Editing a minibinder against a bacterial 3-oxoacyl-[acyl-carrier-protein] reductase

Target sequence: MVNDVAAEFGGLSVLVANAGVYPQARLADLDDDQIDFIFDVNVKGMMHVVQAATPALRESGRGRIVVTSSITGNITGHPGWSHYGATKAAQMGFIRSAAMELARDKITVNAVMPGNIVTPGLKALGDAYIAEMAKAVPLGMLGEATDVGEAVAYLASDGARYVTGQSIVVDGGQILPEGPDALAEM

Starting binder, 67 residues: RRKKRIIIITPDGGLSIAEVDDGDDISAPPDAILVVLYVDDDDDDDDAFAFSLAIALVLRRRRRRSR

The site on this reductase is a strand, Val14 to Ala17, and the loops and helices around it. The binder pairs its third strand with the target's and lays a helix across the target's Pro120 and its helix from Ala145 to Ala153. All structures and outcomes here are computed, not measured. Each variant is compared with its parent, the best design so far.

The first variant puts leucine in place of Val35, a strand residue against the target's Val16, and serine in place of Leu59, a helix residue against its Val152 and Ala153. The pair is predicted to hurt binding badly, and no reliable pose emerges. A small polar serine plausibly leaves a hydrophobic patch uncovered, but either edit could be responsible.

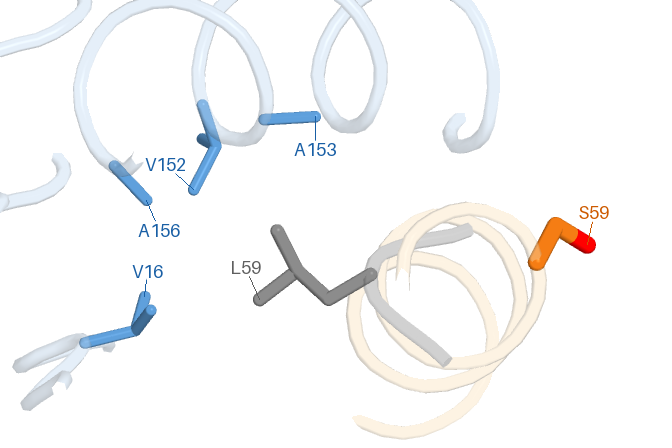
Serine in place of Leu59, overlaid on the parent's pose near the target's Val152 and Ala153, with the old side chain gray, the new orange and target residues blue. Only one of the repeated predictions is pictured each time, with dashes for its possible hydrogen bonds; some don't hold up in repeat predictions, and the text doesn't count them.

Next comes isoleucine in place of Val35, with leucine in place of Ala50, which rests on the target's Pro120. This variant is modelled as a worse binder than the parent. Both larger side chains keep their partners, but the binder's Ala32 loses backbone hydrogen bonds to Ser13 and Val14. Extra bulk at either position may disturb the strand pairing.

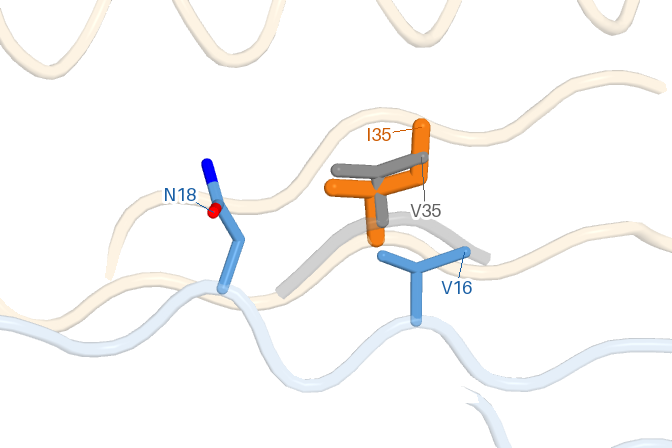
Isoleucine in place of Val35, with the target's Val16 and Asn18.

At the end of the strand, proline goes in place of Tyr38, which touches the target's Ala19, Val41 and Gly45 and hydrogen-bonds to the Gly45 backbone. Predicted affinity improves, and this becomes the parent. Proline keeps only Ala19 and Val41, while the binder's Lys4 gains contact with Val49. A compact, rigid ring may suit this corner better than a long aromatic one.

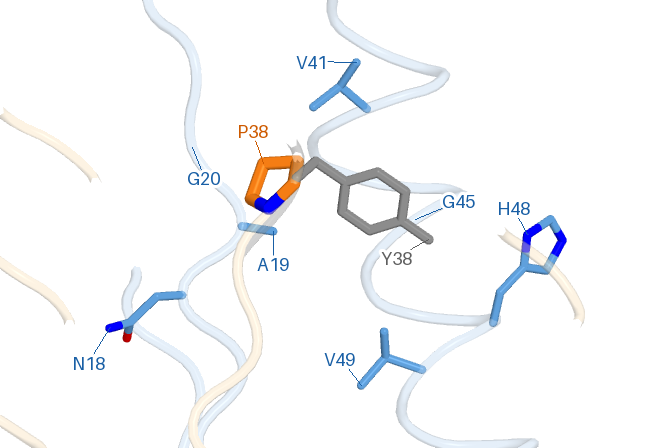
Proline in place of Tyr38, with the target's Ala19, Val41, Gly45 and Val49.

Aspartate in place of Ser52 changes a helix residue that hydrogen-bonds to the target's Asn18. In silico, this should sharply lower affinity. The binder has no dependable placement, perhaps because an uncompensated charge is costly where a neutral hydroxyl sat.

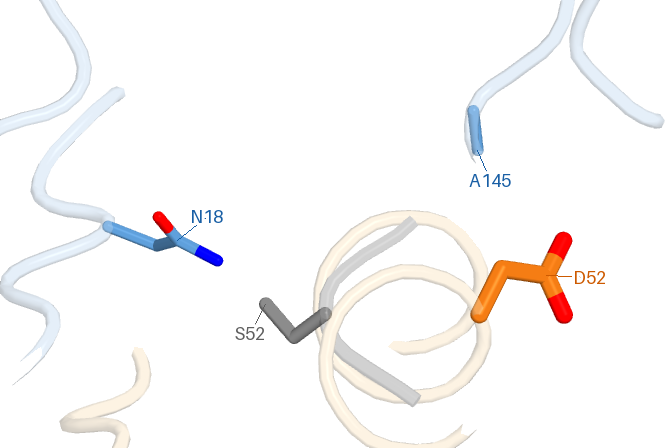
Aspartate in place of Ser52, overlaid on the parent's pose near the target's Asn18 and Ala145.

Another variant has glutamate in place of Leu34, which touches the target's Leu12 and pairs backbones with Val14 and Val16. It also has histidine in place of the binder's Arg62, which forms a salt bridge with Glu150 and leans on Ala153. Computed engagement is greatly reduced, with no trustworthy pose. Charge among hydrophobic strand residues is a plausible cause, though the edits are not separated.

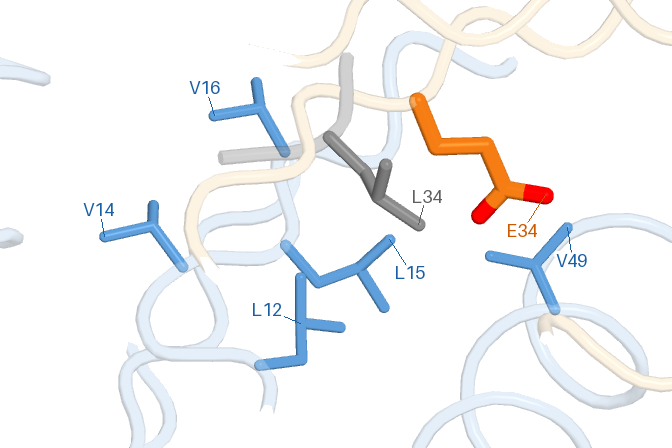
Glutamate in place of Leu34, overlaid on the parent's pose near the target's Leu12, Val14 and Val16.

With alanine in place of that same Leu34, and nothing else, predicted engagement holds steady, and the parent stays. Alanine keeps the Leu12 contact and the backbone pairing, so the long side chain seems dispensable. Elsewhere, the binder's Ile26 reaches Ala53 and its Pro38 leaves Val41.

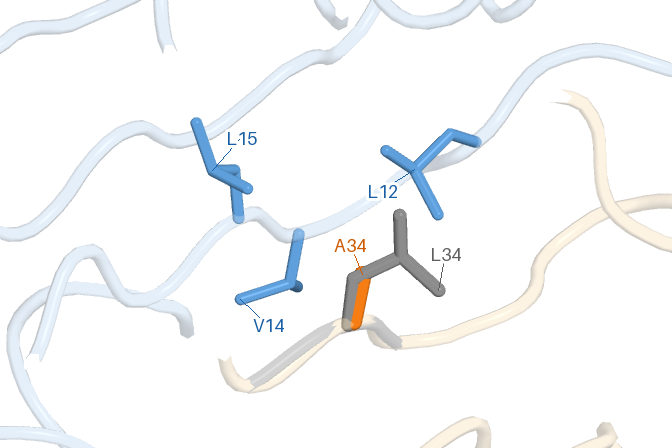
Alanine in place of Leu34, with the target's Leu12, Val14 and Leu15.

Tryptophan in place of Asp31 alters the loop leading into the strand. The aspartate hydrogen-bonds with the target's Gly11 and Ser13 and forms a salt bridge with the target's own Arg62. The prediction is that binding suffers heavily. No credible pose is found, and the bulky ring may not fit this turn.

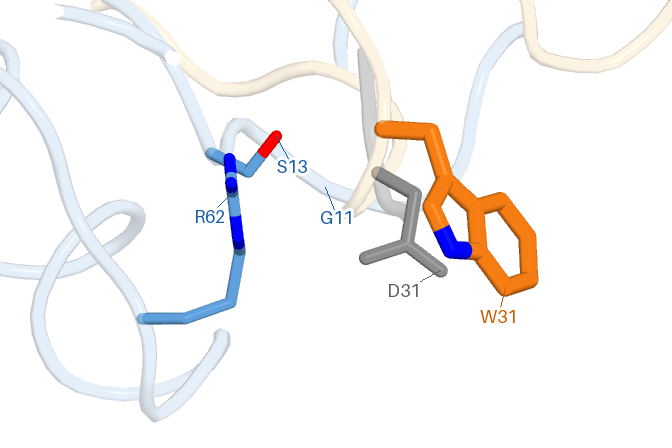
Tryptophan in place of Asp31, with the target's Gly11, Ser13 and Arg62.

Alanine in place of the binder's Arg62 removes the side chain that meets Glu150 and Ala153. The variant is modelled as about as good a binder as the parent, and is not kept. Alanine only grazes Ala153, and the binder's Arg61 also loses its bridge to Glu150, so these charge pairs apparently add little.

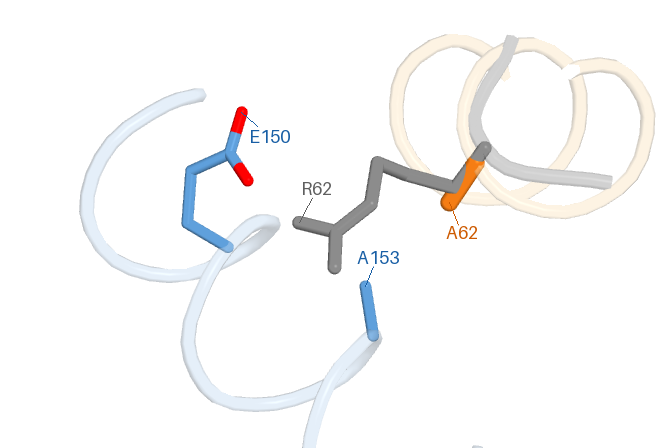
Alanine in place of the binder's Arg62, with the target's Glu150 and Ala153.

Tyrosine in place of Ala28, a loop residue with no steady target contact, comes with arginine in place of Val36, which touches Leu15 and Val49 and pairs backbones with Val16 and Asn18. Predicted affinity declines steeply. Tyrosine reaches Leu12 and Ala56, while arginine keeps the pairing and Val49 but loses Leu15, and the binder's Lys4 leaves Val49. Charge in a hydrophobic spot may be the trouble, although the tyrosine could be too.

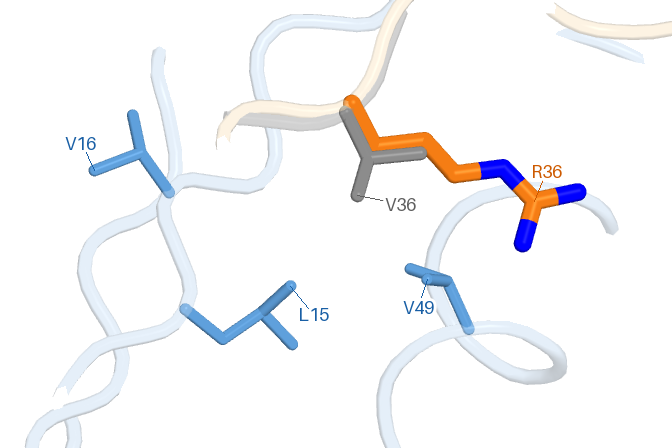
Arginine in place of Val36, with the target's Leu15, Val16 and Val49.

Isoleucine in place of Leu37 reshapes a strand residue that just brushes the target's Asn18. In silico, affinity should be about unchanged, so the parent stands. Isoleucine sits just as lightly there, which may explain why the branching matters little.

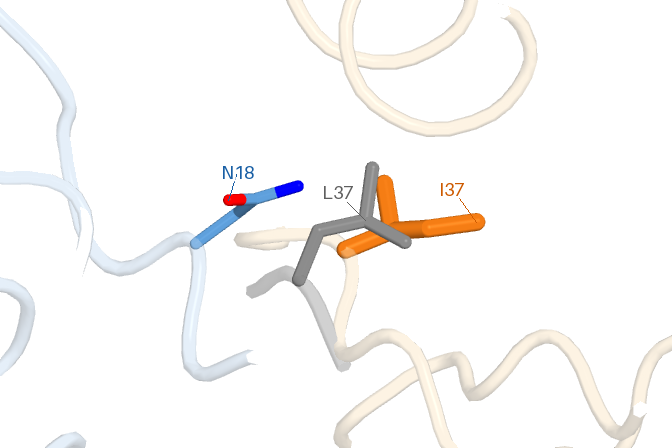
Isoleucine in place of Leu37, with the target's Asn18.

Glycine in place of Asp31 takes the side chain off the loop residue that meets the target's Gly11, Ser13 and Arg62. Computed engagement improves, and this variant is the new parent. The backbone bond to Gly11 survives, and the salt bridge goes. Taken with the tryptophan result, this suggests that room and backbone freedom matter more here than charge.

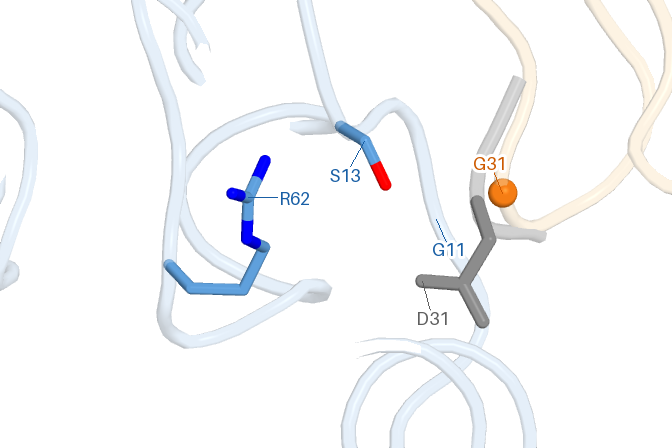
Glycine in place of Asp31, with the target's Gly11, Ser13 and Arg62.

Valine in place of Lys4, a first-strand residue that touches the target's Gly45 and Val49 and hydrogen-bonds to the Gly45 backbone, is combined with alanine in place of Leu34, beside Leu12. Engagement is predicted to strengthen, and both edits carry forward. Valine makes no steady target contact, and alanine keeps leucine's contacts. The binder's Ile26 moves from Ala52 to Ala53, and its Ala32 gains a hydrogen bond to Ser13. The binder may settle more closely, but since alanine alone was neutral on an earlier parent and valine is untested alone, the credit stays with the pair.

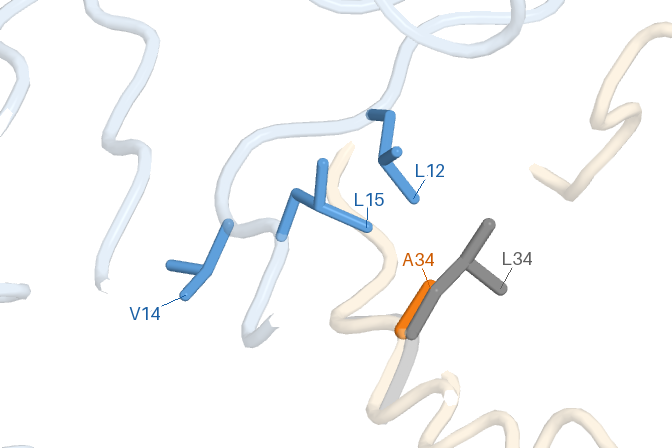
Alanine in place of Leu34, with the target's Leu12, Val14 and Leu15.

Arginine in place of Leu37 and aspartate in place of Ser52 change two neighbors of the target's Asn18, one grazing it and one hydrogen-bonded to it. The pair looks binding-neutral in the prediction and is not kept. Both new residues touch and hydrogen-bond to Asn18, arginine to its backbone. Their opposite charges may offset each other.

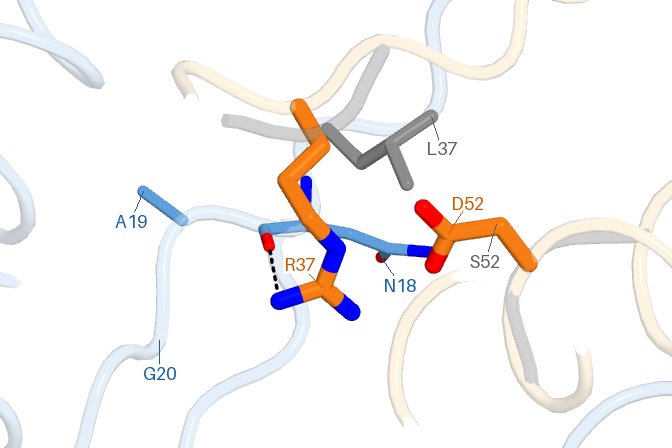
Arginine in place of Leu37 and aspartate in place of Ser52, with the target's Asn18, Ala19 and Gly20.

Aspartate in place of Ser52, the Asn18 partner, now goes into the same parent alone. It is modelled as a far worse binder. The pose shifts, aspartate leaves Asn18 and only skims Pro120 and Ala145, and the binder's Asp47 loses Thr119. So Arg37 appears to be what made the aspartate tolerable, consistent with charge compensation.

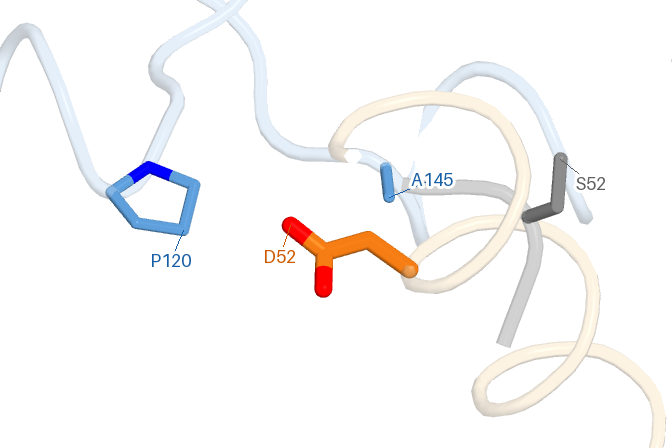
Aspartate in place of Ser52, with the parent overlaid on the new pose near the target's Pro120 and Ala145.

Histidine in place of Arg1, which has no steady target contact, accompanies arginine in place of Leu37, at the edge of Asn18. Predicted affinity falls a long way. Histidine meets the target's His48 and arginine lies against Asn18, but the pose moves and the binder's Asp47 loses Thr119 and Gly121. Arg37 may need Asp52 in turn, though the histidine could be responsible.

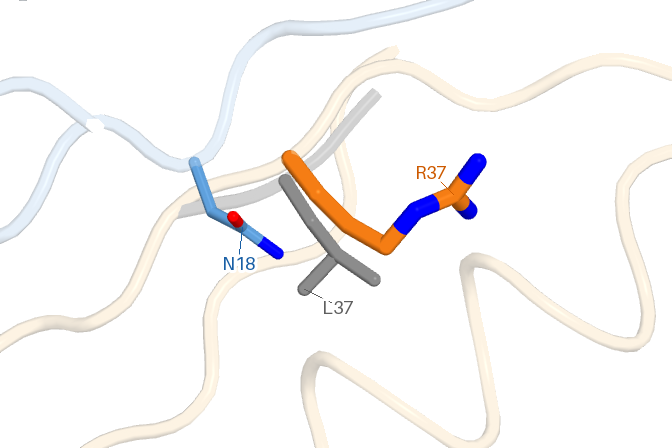
Arginine in place of Leu37, with the target's Asn18.

The best design overall carries Val4, Gly31, Ala34 and Pro38. It is predicted to bind far better than the start, with a confidently modelled interface.

Final binder: RRKVRIIIITPDGGLSIAEVDDGDDISAPPGAIAVVLPVDDDDDDDDAFAFSLAIALVLRRRRRRSR

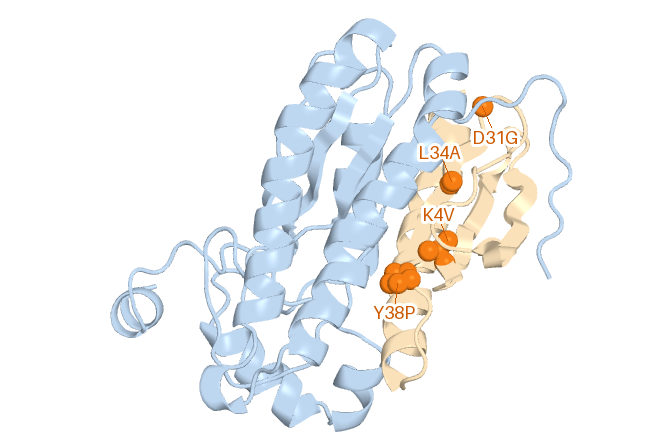
The final complex, with the target pale blue, the binder pale orange and the side chains that differ from the start as orange spheres.

For this target, the predictions favor backbone pairing from binder positions 31 to 36 along the target's Gly11 to Asn18, with compact side chains: glycine at 31, alanine at 34 alongside valine at 4, valines at 35 and 36, and proline at 38. On the binder's helix, they favor keeping Ala50 on Pro120, Leu59 on Val152 and Ala153, and neutral Ser52 at Asn18. Phe51, Ile55 and Val58 supply further hydrophobic packing and Asp47 holds Thr119 and Gly121, though these four are never edited. The salt bridges to the target's Glu150 and Arg62 look optional. The predictions argue against bulk at 31 and a lone negative charge at 52. Less certainly, because the edits came in pairs, they discourage charge at 34 or 36, unpartnered arginine at 37, larger residues at 35 or 50, and a small polar residue at 59.